# Redesigning a minibinder against acylphosphatase

Target, acylphosphatase from Pseudomonadota: MTDDRSPDEDMSAPAARDAPAPVAGTAPGDRVTMALAITGRVQGVGYRWWFEGQARRYGLDGWVRNRRDGSVEALISGPRAAVQTVIRRAQDGPPAARVEAVRSSPAEAPDGPGFRRKPTV

Starting binder, 65 residues: SIIEIRRRRLERIRDWLRFMIKVLDGDIERAGKDPGAPADYLDPKEARKNVQATLDETLAELAAL

Modelled complex:
Amino acid sequence: MTDDRSPDEDMSAPAARDAPAPVAGTAPGDRVTMALAITGRVQGVGYRWWFEGQARRYGLDGWVRNRRDGSVEALISGPRAAVQTVIRRAQDGPPAARVEAVRSSPAEAPDGPGFRRKPTV
Amino acid sequence: SIIEIRRRRLERIRDWLRFMIKVLDGDIERAGKDPGAPADYLDPKEARKNVQATLDETLAELAAL
Repeated sequence: MTDDRSPDEDMSAPAARDAPAPVAGTAPGDRVTMALAITGRVQGVGYRWWFEGQARRYGLDGWVRNRRDGSVEALISGPRAAVQTVIRRAQDGPPAARVEAVRSSPAEAPDGPGFRRKPTV
Repeated sequence: SIIEIRRRRLERIRDWLRFMIKVLDGDIERAGKDPGAPADYLDPKEARKNVQATLDETLAELAAL
């Protein structure tokens, strides 16, 4: 997806600034990995596709998936500032979402680079 | 007005869900052409069904304004 075709963010208010570029040059040891548990009306609204767009825009590795309990689970890994930004944005979600909570916790890095959607569990 | 604010919000939701339907239709088409596709194509038909249900709810709310 291009910047204008990211699910909600680019369709409603394209980023005109240069902040989306990942800051891989901060410090090699300034990378973090966080697991997210996202609850609310977050399934059936395109949340995973929207979240993938956010993660890719900020250059994060990891994955996102639905859970059968109705929540969305994610793993995001990359520069601390980018990870923190995506966690904050996860509270918004796409237009149809009603996010009640985003809980984050430290986690082990993903197996490799890239961001993908995983099967529902 | 309160009604106009709600209408505009519902219209944004409608537009987003229609966009999602187009995305999911593409995912379904790609999955049919590449049966060995990565696992992240596993449920585009189920996802489309769920998004369509939400869109139907949204359209009903718009019609009731």

All structures and binding outcomes here are computed predictions, not measurements.

## Step 1: Ala47Glu

Problem: Ala47, in the binder's second helix, only grazes target Arg48 and Trp49. Will Ala47Glu strengthen predicted binding?

Solution: Yes, and the variant becomes the incumbent, the best design so far. The pose shifts, and Glu47 forms a salt bridge with target Arg48, hydrogen-bonds to the Gly46 backbone and rests against Gly44 and Trp49. The carboxylate probably supplies polar pairing that alanine cannot.

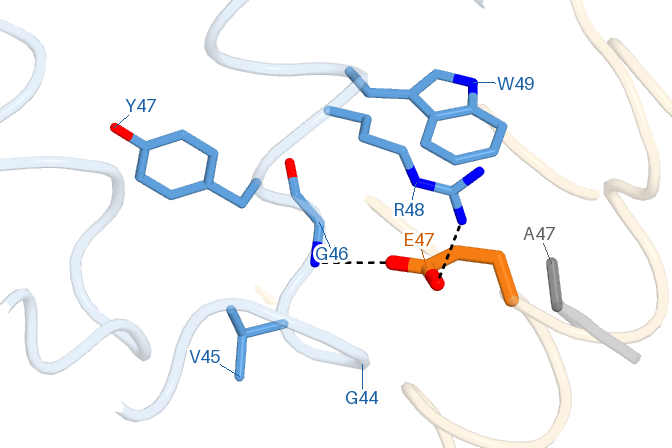
Ala47Glu, with the old side chain gray, the new one orange, and target residues including Gly46, Arg48 and Trp49 blue. In every panel, a dashed line is a polar contact in that particular model; the text counts only contacts that most of the models share.

## Step 2: Phe19Leu and Leu42Asp

Problem: Binder Phe19, in the first helix, touches target Asp10, Met11 and Ser12; binder Leu42, in the second, touches target Lys118 and Pro119. Does Phe19Leu with Leu42Asp at least equal the incumbent?

Solution: Yes, it is a predicted match, so the incumbent stays. Leu19 has no lasting contact, while Asp42 gains a salt bridge to target Arg48 and hydrogen bonds to Thr120. Gain and loss may cancel.

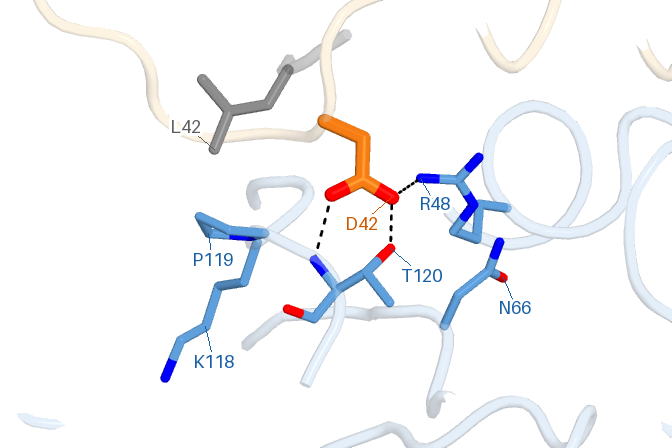
Leu42Asp with target Arg48, Lys118, Pro119 and Thr120.

## Step 3: Asp40Tyr

Problem: Binder Asp40, in the second helix, lies against target Arg116. Does Asp40Tyr give the target a stronger partner?

Solution: No, an equivalent one is predicted, and the change is dropped. Tyr40 finds no stable contact, suggesting that the old one contributes little.

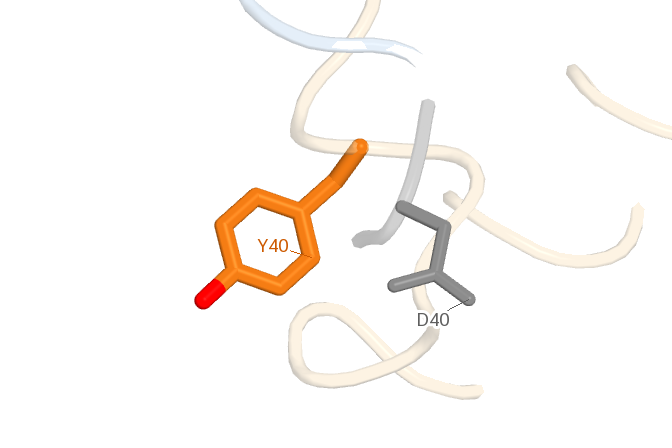
Asp40Tyr, with the old binder laid onto the new pose and no target residue near enough to draw.

## Step 4: Ile13Glu and Leu24Thr

Problem: In the binder's first helix, Ile13 touches target Pro95 and Ala96, and Leu24 touches target Trp49. Will Ile13Glu with Leu24Thr engage the target more strongly?

Solution: Yes, stronger binding is predicted, and both changes are kept. In a shifted pose, Glu13 retains the old contacts and adds salt bridges to target Arg41 and Arg98, while Thr24 leaves target Trp49. Charge pairing is a plausible reason, but neither change is tested alone.

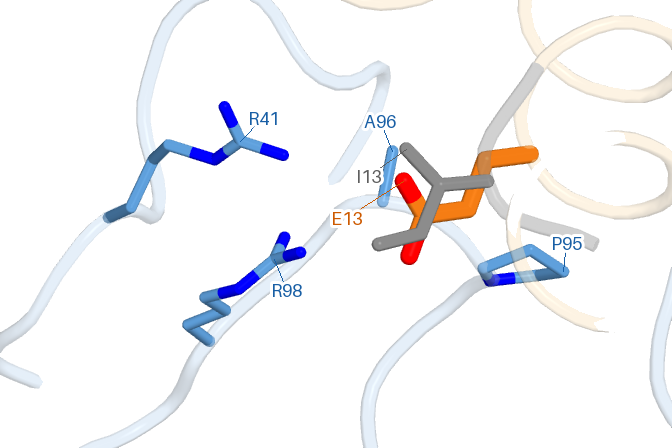
Ile13Glu with target Arg41, Pro95, Ala96 and Arg98.

## Step 5: Asp40Tyr

Problem: Binder Asp40 now just brushes target Arg117. The bar is binding at least as good as the new incumbent's. Does Asp40Tyr clear it?

Solution: Yes, it matches in the prediction, but is not kept. Tyr40 again has no settled partner, so this position appears peripheral.

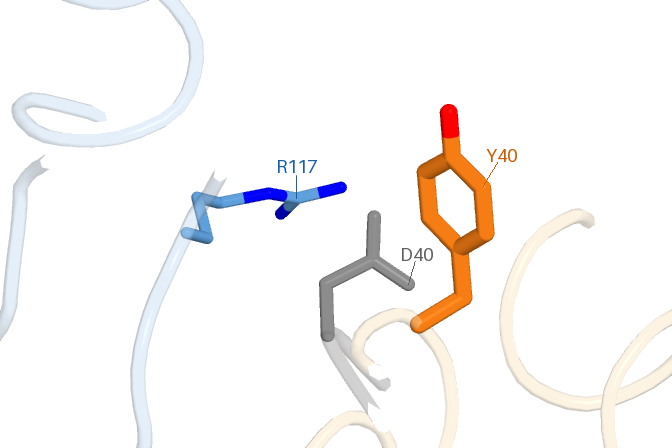
Asp40Tyr with target Arg117.

## Step 6: Leu17Lys

Problem: Binder Leu17, in the first helix, sits against target Val45 and Ala96. Does Leu17Lys make a stronger partner?

Solution: No, a far weaker one is predicted. Lys17 still touches target Ala96 but loses Val45 and brings positive charge near Arg41, whose salt bridge with binder Glu13 disappears. A cation probably suits neither the nonpolar patch nor the neighboring arginine.

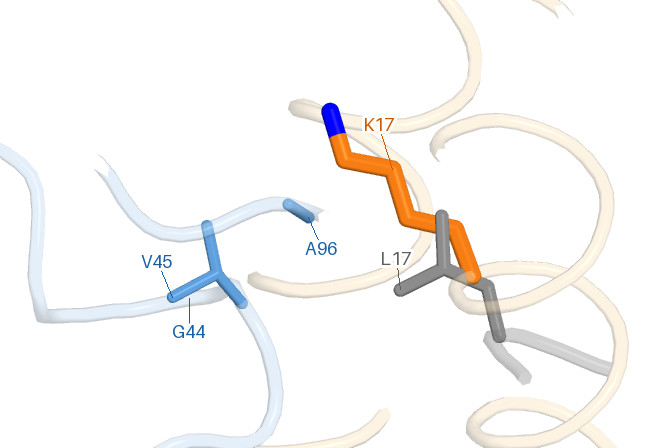
Leu17Lys with target Gly44, Val45 and Ala96.

## Step 7: Met20Tyr and Val51His

Problem: Binder Met20, in the first helix, contacts target Gly46 and Trp49; binder Val51, in the second, contacts target Gly44. Will Met20Tyr with Val51His tighten binding?

Solution: No, predicted binding is far weaker. No reliable pose emerges, so the new contacts are unknown. Rings may be too bulky so near the target's glycine backbone, though either change could be responsible.

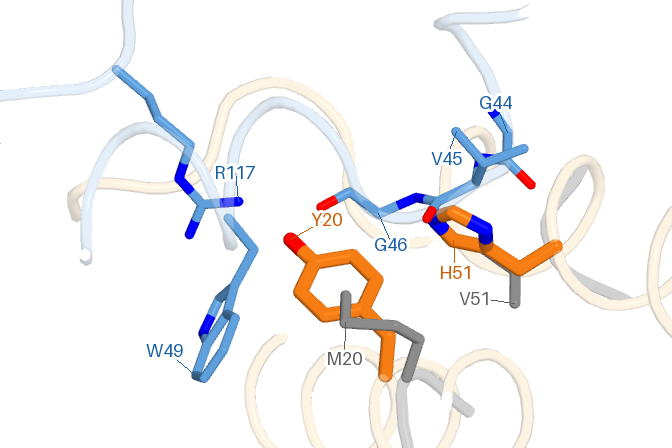
Met20Tyr and Val51His laid onto the earlier design's pose, with target Gly44, Gly46 and Trp49.

## Step 8: Met20Ile

Problem: Binder Met20 still rests on target Gly46 and Trp49. Is Met20Ile at least as good as the incumbent?

Solution: Yes, the two are modelled as about equal, and methionine stays. Ile20 touches the same residues, suggesting that another aliphatic side chain serves here. Binder Glu13 loses its bridge to target Arg41 at no evident cost, so that loss alone is unlikely to explain step 6.

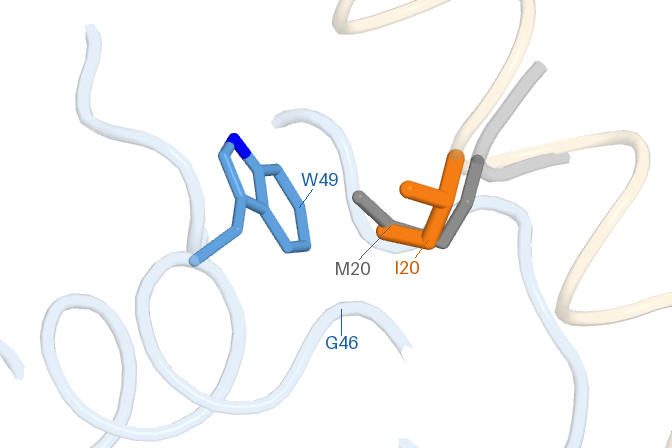
Met20Ile with target Gly46 and Trp49.

## Step 9: Arg9Ala

Problem: Binder Arg9, in the first helix, lies near the like charge of target Arg98. Does Arg9Ala yield a stronger partner?

Solution: No, a comparable one is expected, and it is set aside. Ala9 makes no regular contact, and binder Arg6 now approaches target Arg98, perhaps replacing one repulsion with another.

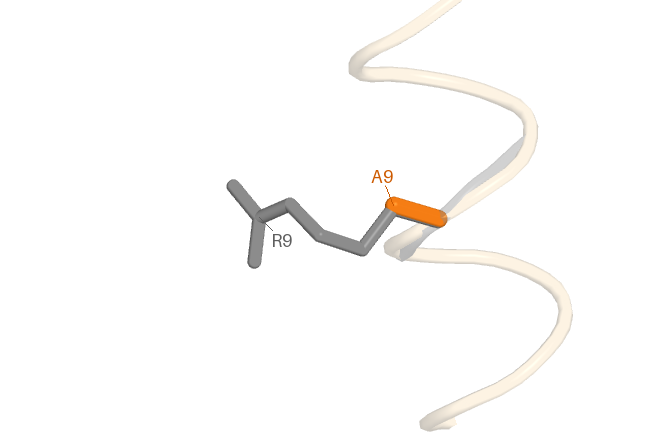
Arg9Ala, with the old binder laid onto the new pose and no target residue within drawing range.

## Step 10: Asp27Leu

Problem: Binder Asp27, in the first helix, forms a salt bridge with target Arg117. Will Asp27Leu let the binder hold on more strongly?

Solution: No, about as strongly by prediction, so aspartate stays. Leu27 has no persistent contact, but the pose shifts, bringing binder Tyr41 against target Arg117 and binder Leu42 against target Arg48. The bridge seems dispensable, or these contacts compensate.

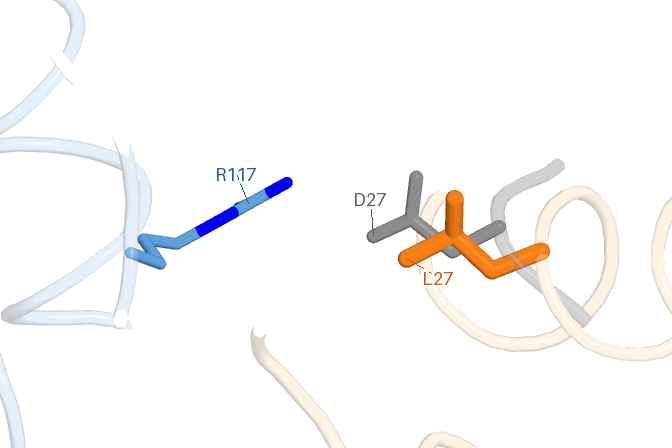
Asp27Leu with target Arg117.

## Step 11: Leu17Ile and Val23Tyr

Problem: In the binder's first helix, Leu17 touches target Val45 and Ala96, and Val23 touches target Trp49. Does Leu17Ile with Val23Tyr measure up to the incumbent?

Solution: No, it is predicted to fall far short. Both new residues keep those partners, but the pose shifts and binder Trp16 and Phe19 lose target Trp49. Tyrosine may crowd them away, or isoleucine's branching may fit poorly; the effects cannot be separated.

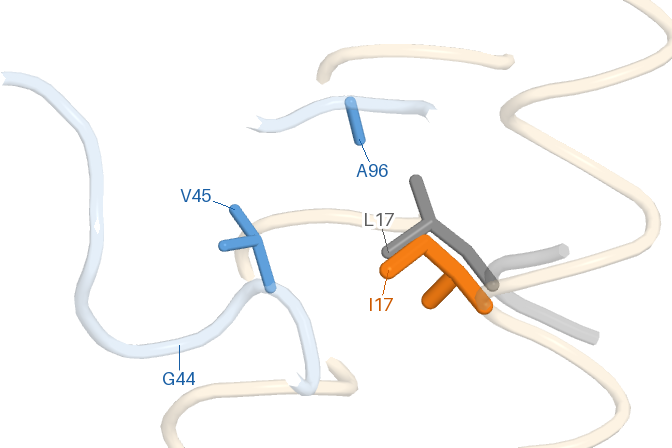
Leu17Ile with target Gly44, Val45 and Ala96.

## Step 12: Asp15His and Glu47Leu

Problem: Binder Asp15, in the first helix, has no consistent target contact, while binder Glu47 pairs with target Arg48. Does Asp15His with Glu47Leu offer the target a stronger partner?

Solution: No, the computed partner is far weaker. The binder adopts a different pose, with Leu47 against target Val45, Gly46 and Trp49. Losing the salt bridge is the likely cause, consistent with step 1, although His15, still without a target partner, may contribute.

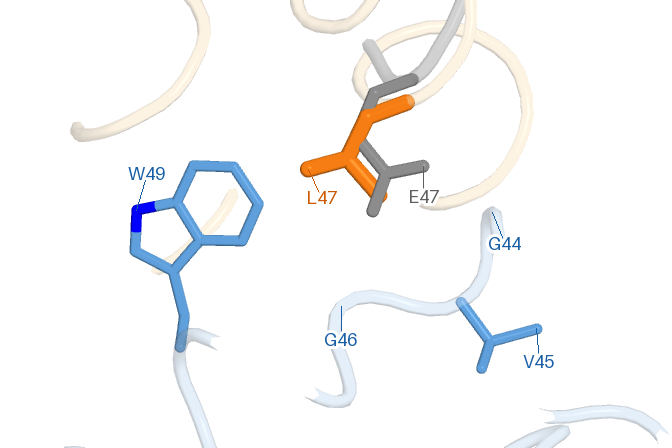
Glu47Leu, with the old binder laid onto the new pose, beside target Val45, Gly46 and Trp49.

## Step 13: Phe19Tyr

Problem: Binder Phe19 now leans on target Trp49. Will Phe19Tyr strengthen the interaction?

Solution: No, weaker binding is predicted. The pose shifts, Tyr19 holds no steady contact, and binder Trp16 also loses target Trp49. The added hydroxyl may disturb this nonpolar cluster. Lost contact at position 19 may not be the whole explanation, since leucine also disengages in the tolerated pair of step 2.

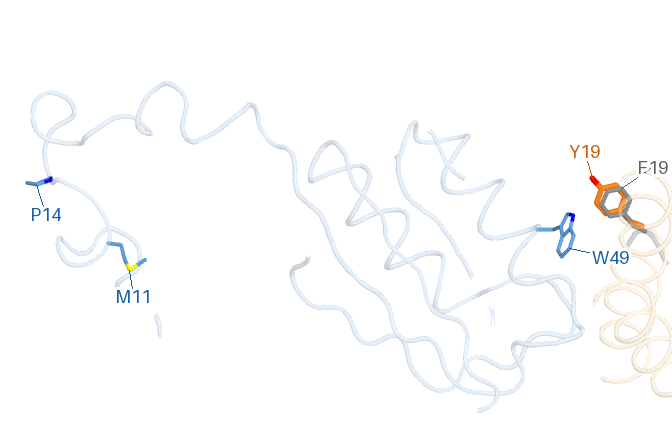
Phe19Tyr with target Met11, Pro14 and Trp49.

## Step 14: Pro44Tyr

Problem: Binder Pro44, in the second helix, makes no sustained target contact. Does Pro44Tyr reach the incumbent's level?

Solution: Yes, it is predicted to surpass it and becomes the incumbent. Tyr44 only skims target Arg5 and Arg117, which hardly explains the gain. As the pose shifts, however, binder Ala39 and Asp43 meet target Pro119, and Asp43 hydrogen-bonds to the backbone of target Thr120. Removing proline may let this stretch of helix settle better.

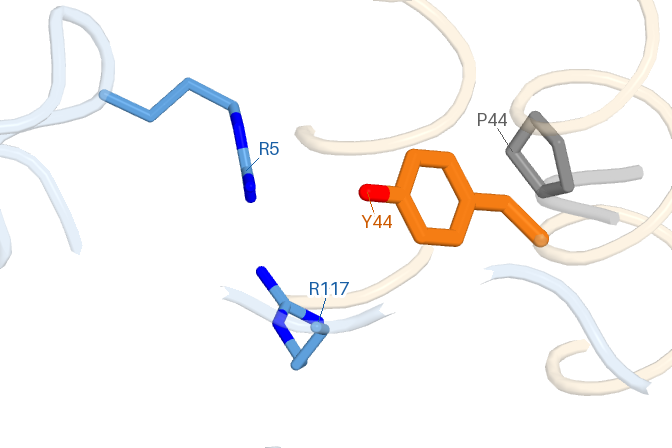
Pro44Tyr with target Arg5 and Arg117.

## Step 15: Arg9Glu

Problem: Binder Arg9 remains close to target Arg98. Does the charge reversal Arg9Glu produce a stronger partner?

Solution: No, an equivalent one in the model, and arginine stays. Glu9 forms no lasting salt bridge, and binder Arg6 again moves near target Arg98. As in step 9, charge at this position seems to matter little.

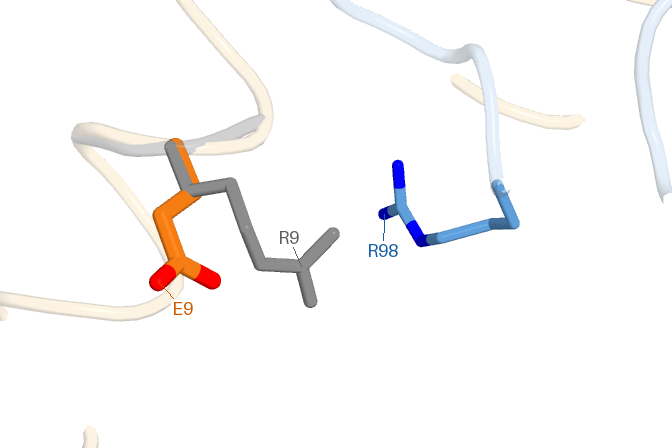
Arg9Glu with target Arg98.

## Step 16: Asp43Leu

Problem: Binder Asp43, in the second helix, pairs with target Arg48, touches Pro119 and hydrogen-bonds to Thr120. Will Asp43Leu engage the target more strongly?

Solution: No, less strongly, according to the prediction. Leu43 gives up those interactions and lies against target Arg117 and Lys118. Nonpolar contact apparently cannot replace the carboxylate's network.

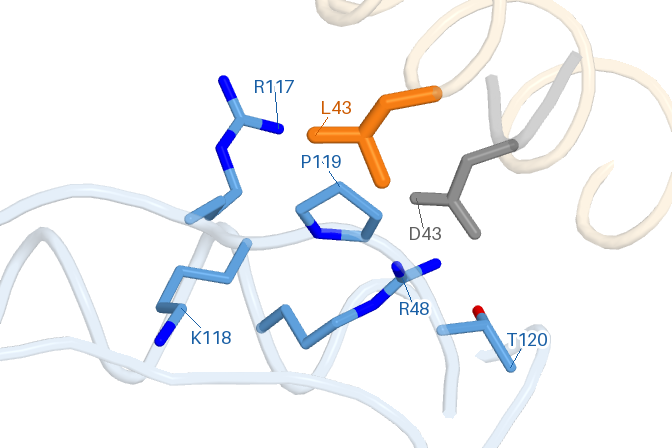
Asp43Leu with target Arg48, Arg117, Lys118, Pro119 and Thr120.

## Step 17: Leu17Met

Problem: Binder Leu17 still covers target Val45 and Ala96. Is Leu17Met at least the incumbent's equal?

Solution: Yes, predicted binding is about the same, and leucine stays. Met17 preserves both contacts, probably because its flexible, uncharged chain adapts to the patch.

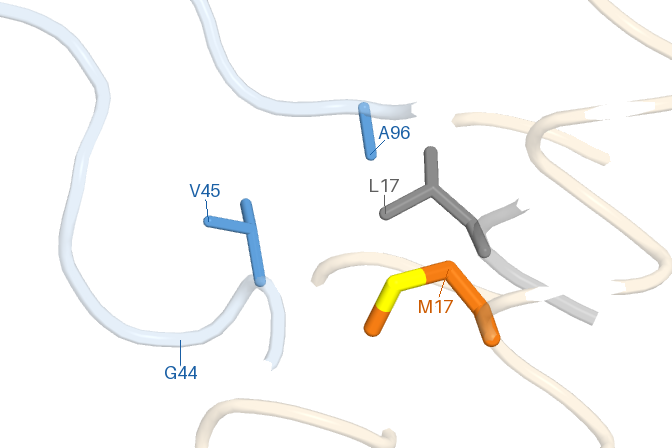
Leu17Met with target Gly44, Val45 and Ala96.

## The final design and what the target wants

The best design carries Ile13Glu, Leu24Thr, Pro44Tyr and Ala47Glu. It is predicted to bind far better than the start, with a confidently modelled interface.

Final sequence: SIIEIRRRRLERERDWLRFMIKVTDGDIERAGKDPGAPADYLDYKEERKNVQATLDETLAELAAL

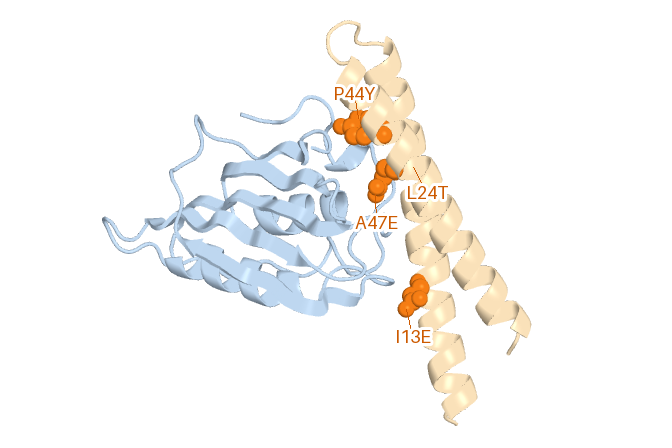
The final complex, with the target pale blue, the binder pale orange and the changed side chains as orange spheres.

The predictions favor a nonpolar face on the binder's first helix. Trp16, Phe19, Met20 and Val23 gather around target Trp49, and Trp16, never varied, also reaches target Trp50, Pro94 and Pro95. Binder position 17 accepts leucine or methionine, and position 20 methionine or isoleucine.

Around this face, they favor acids that reach target arginines, above all binder Glu47 and Asp43 beside target Arg48. Binder Glu13 near target Arg98 may also help, though its effect is not isolated. Tyrosine is preferred to proline at binder position 44, while positions 9, 27 and 40 tolerate the changes tried.

The predictions argue against lysine at binder position 17, tyrosine at 19 and leucine at 43. They also disfavor, on evidence from pairs only, Met20Tyr with Val51His, Leu17Ile with Val23Tyr, and Asp15His with Glu47Leu.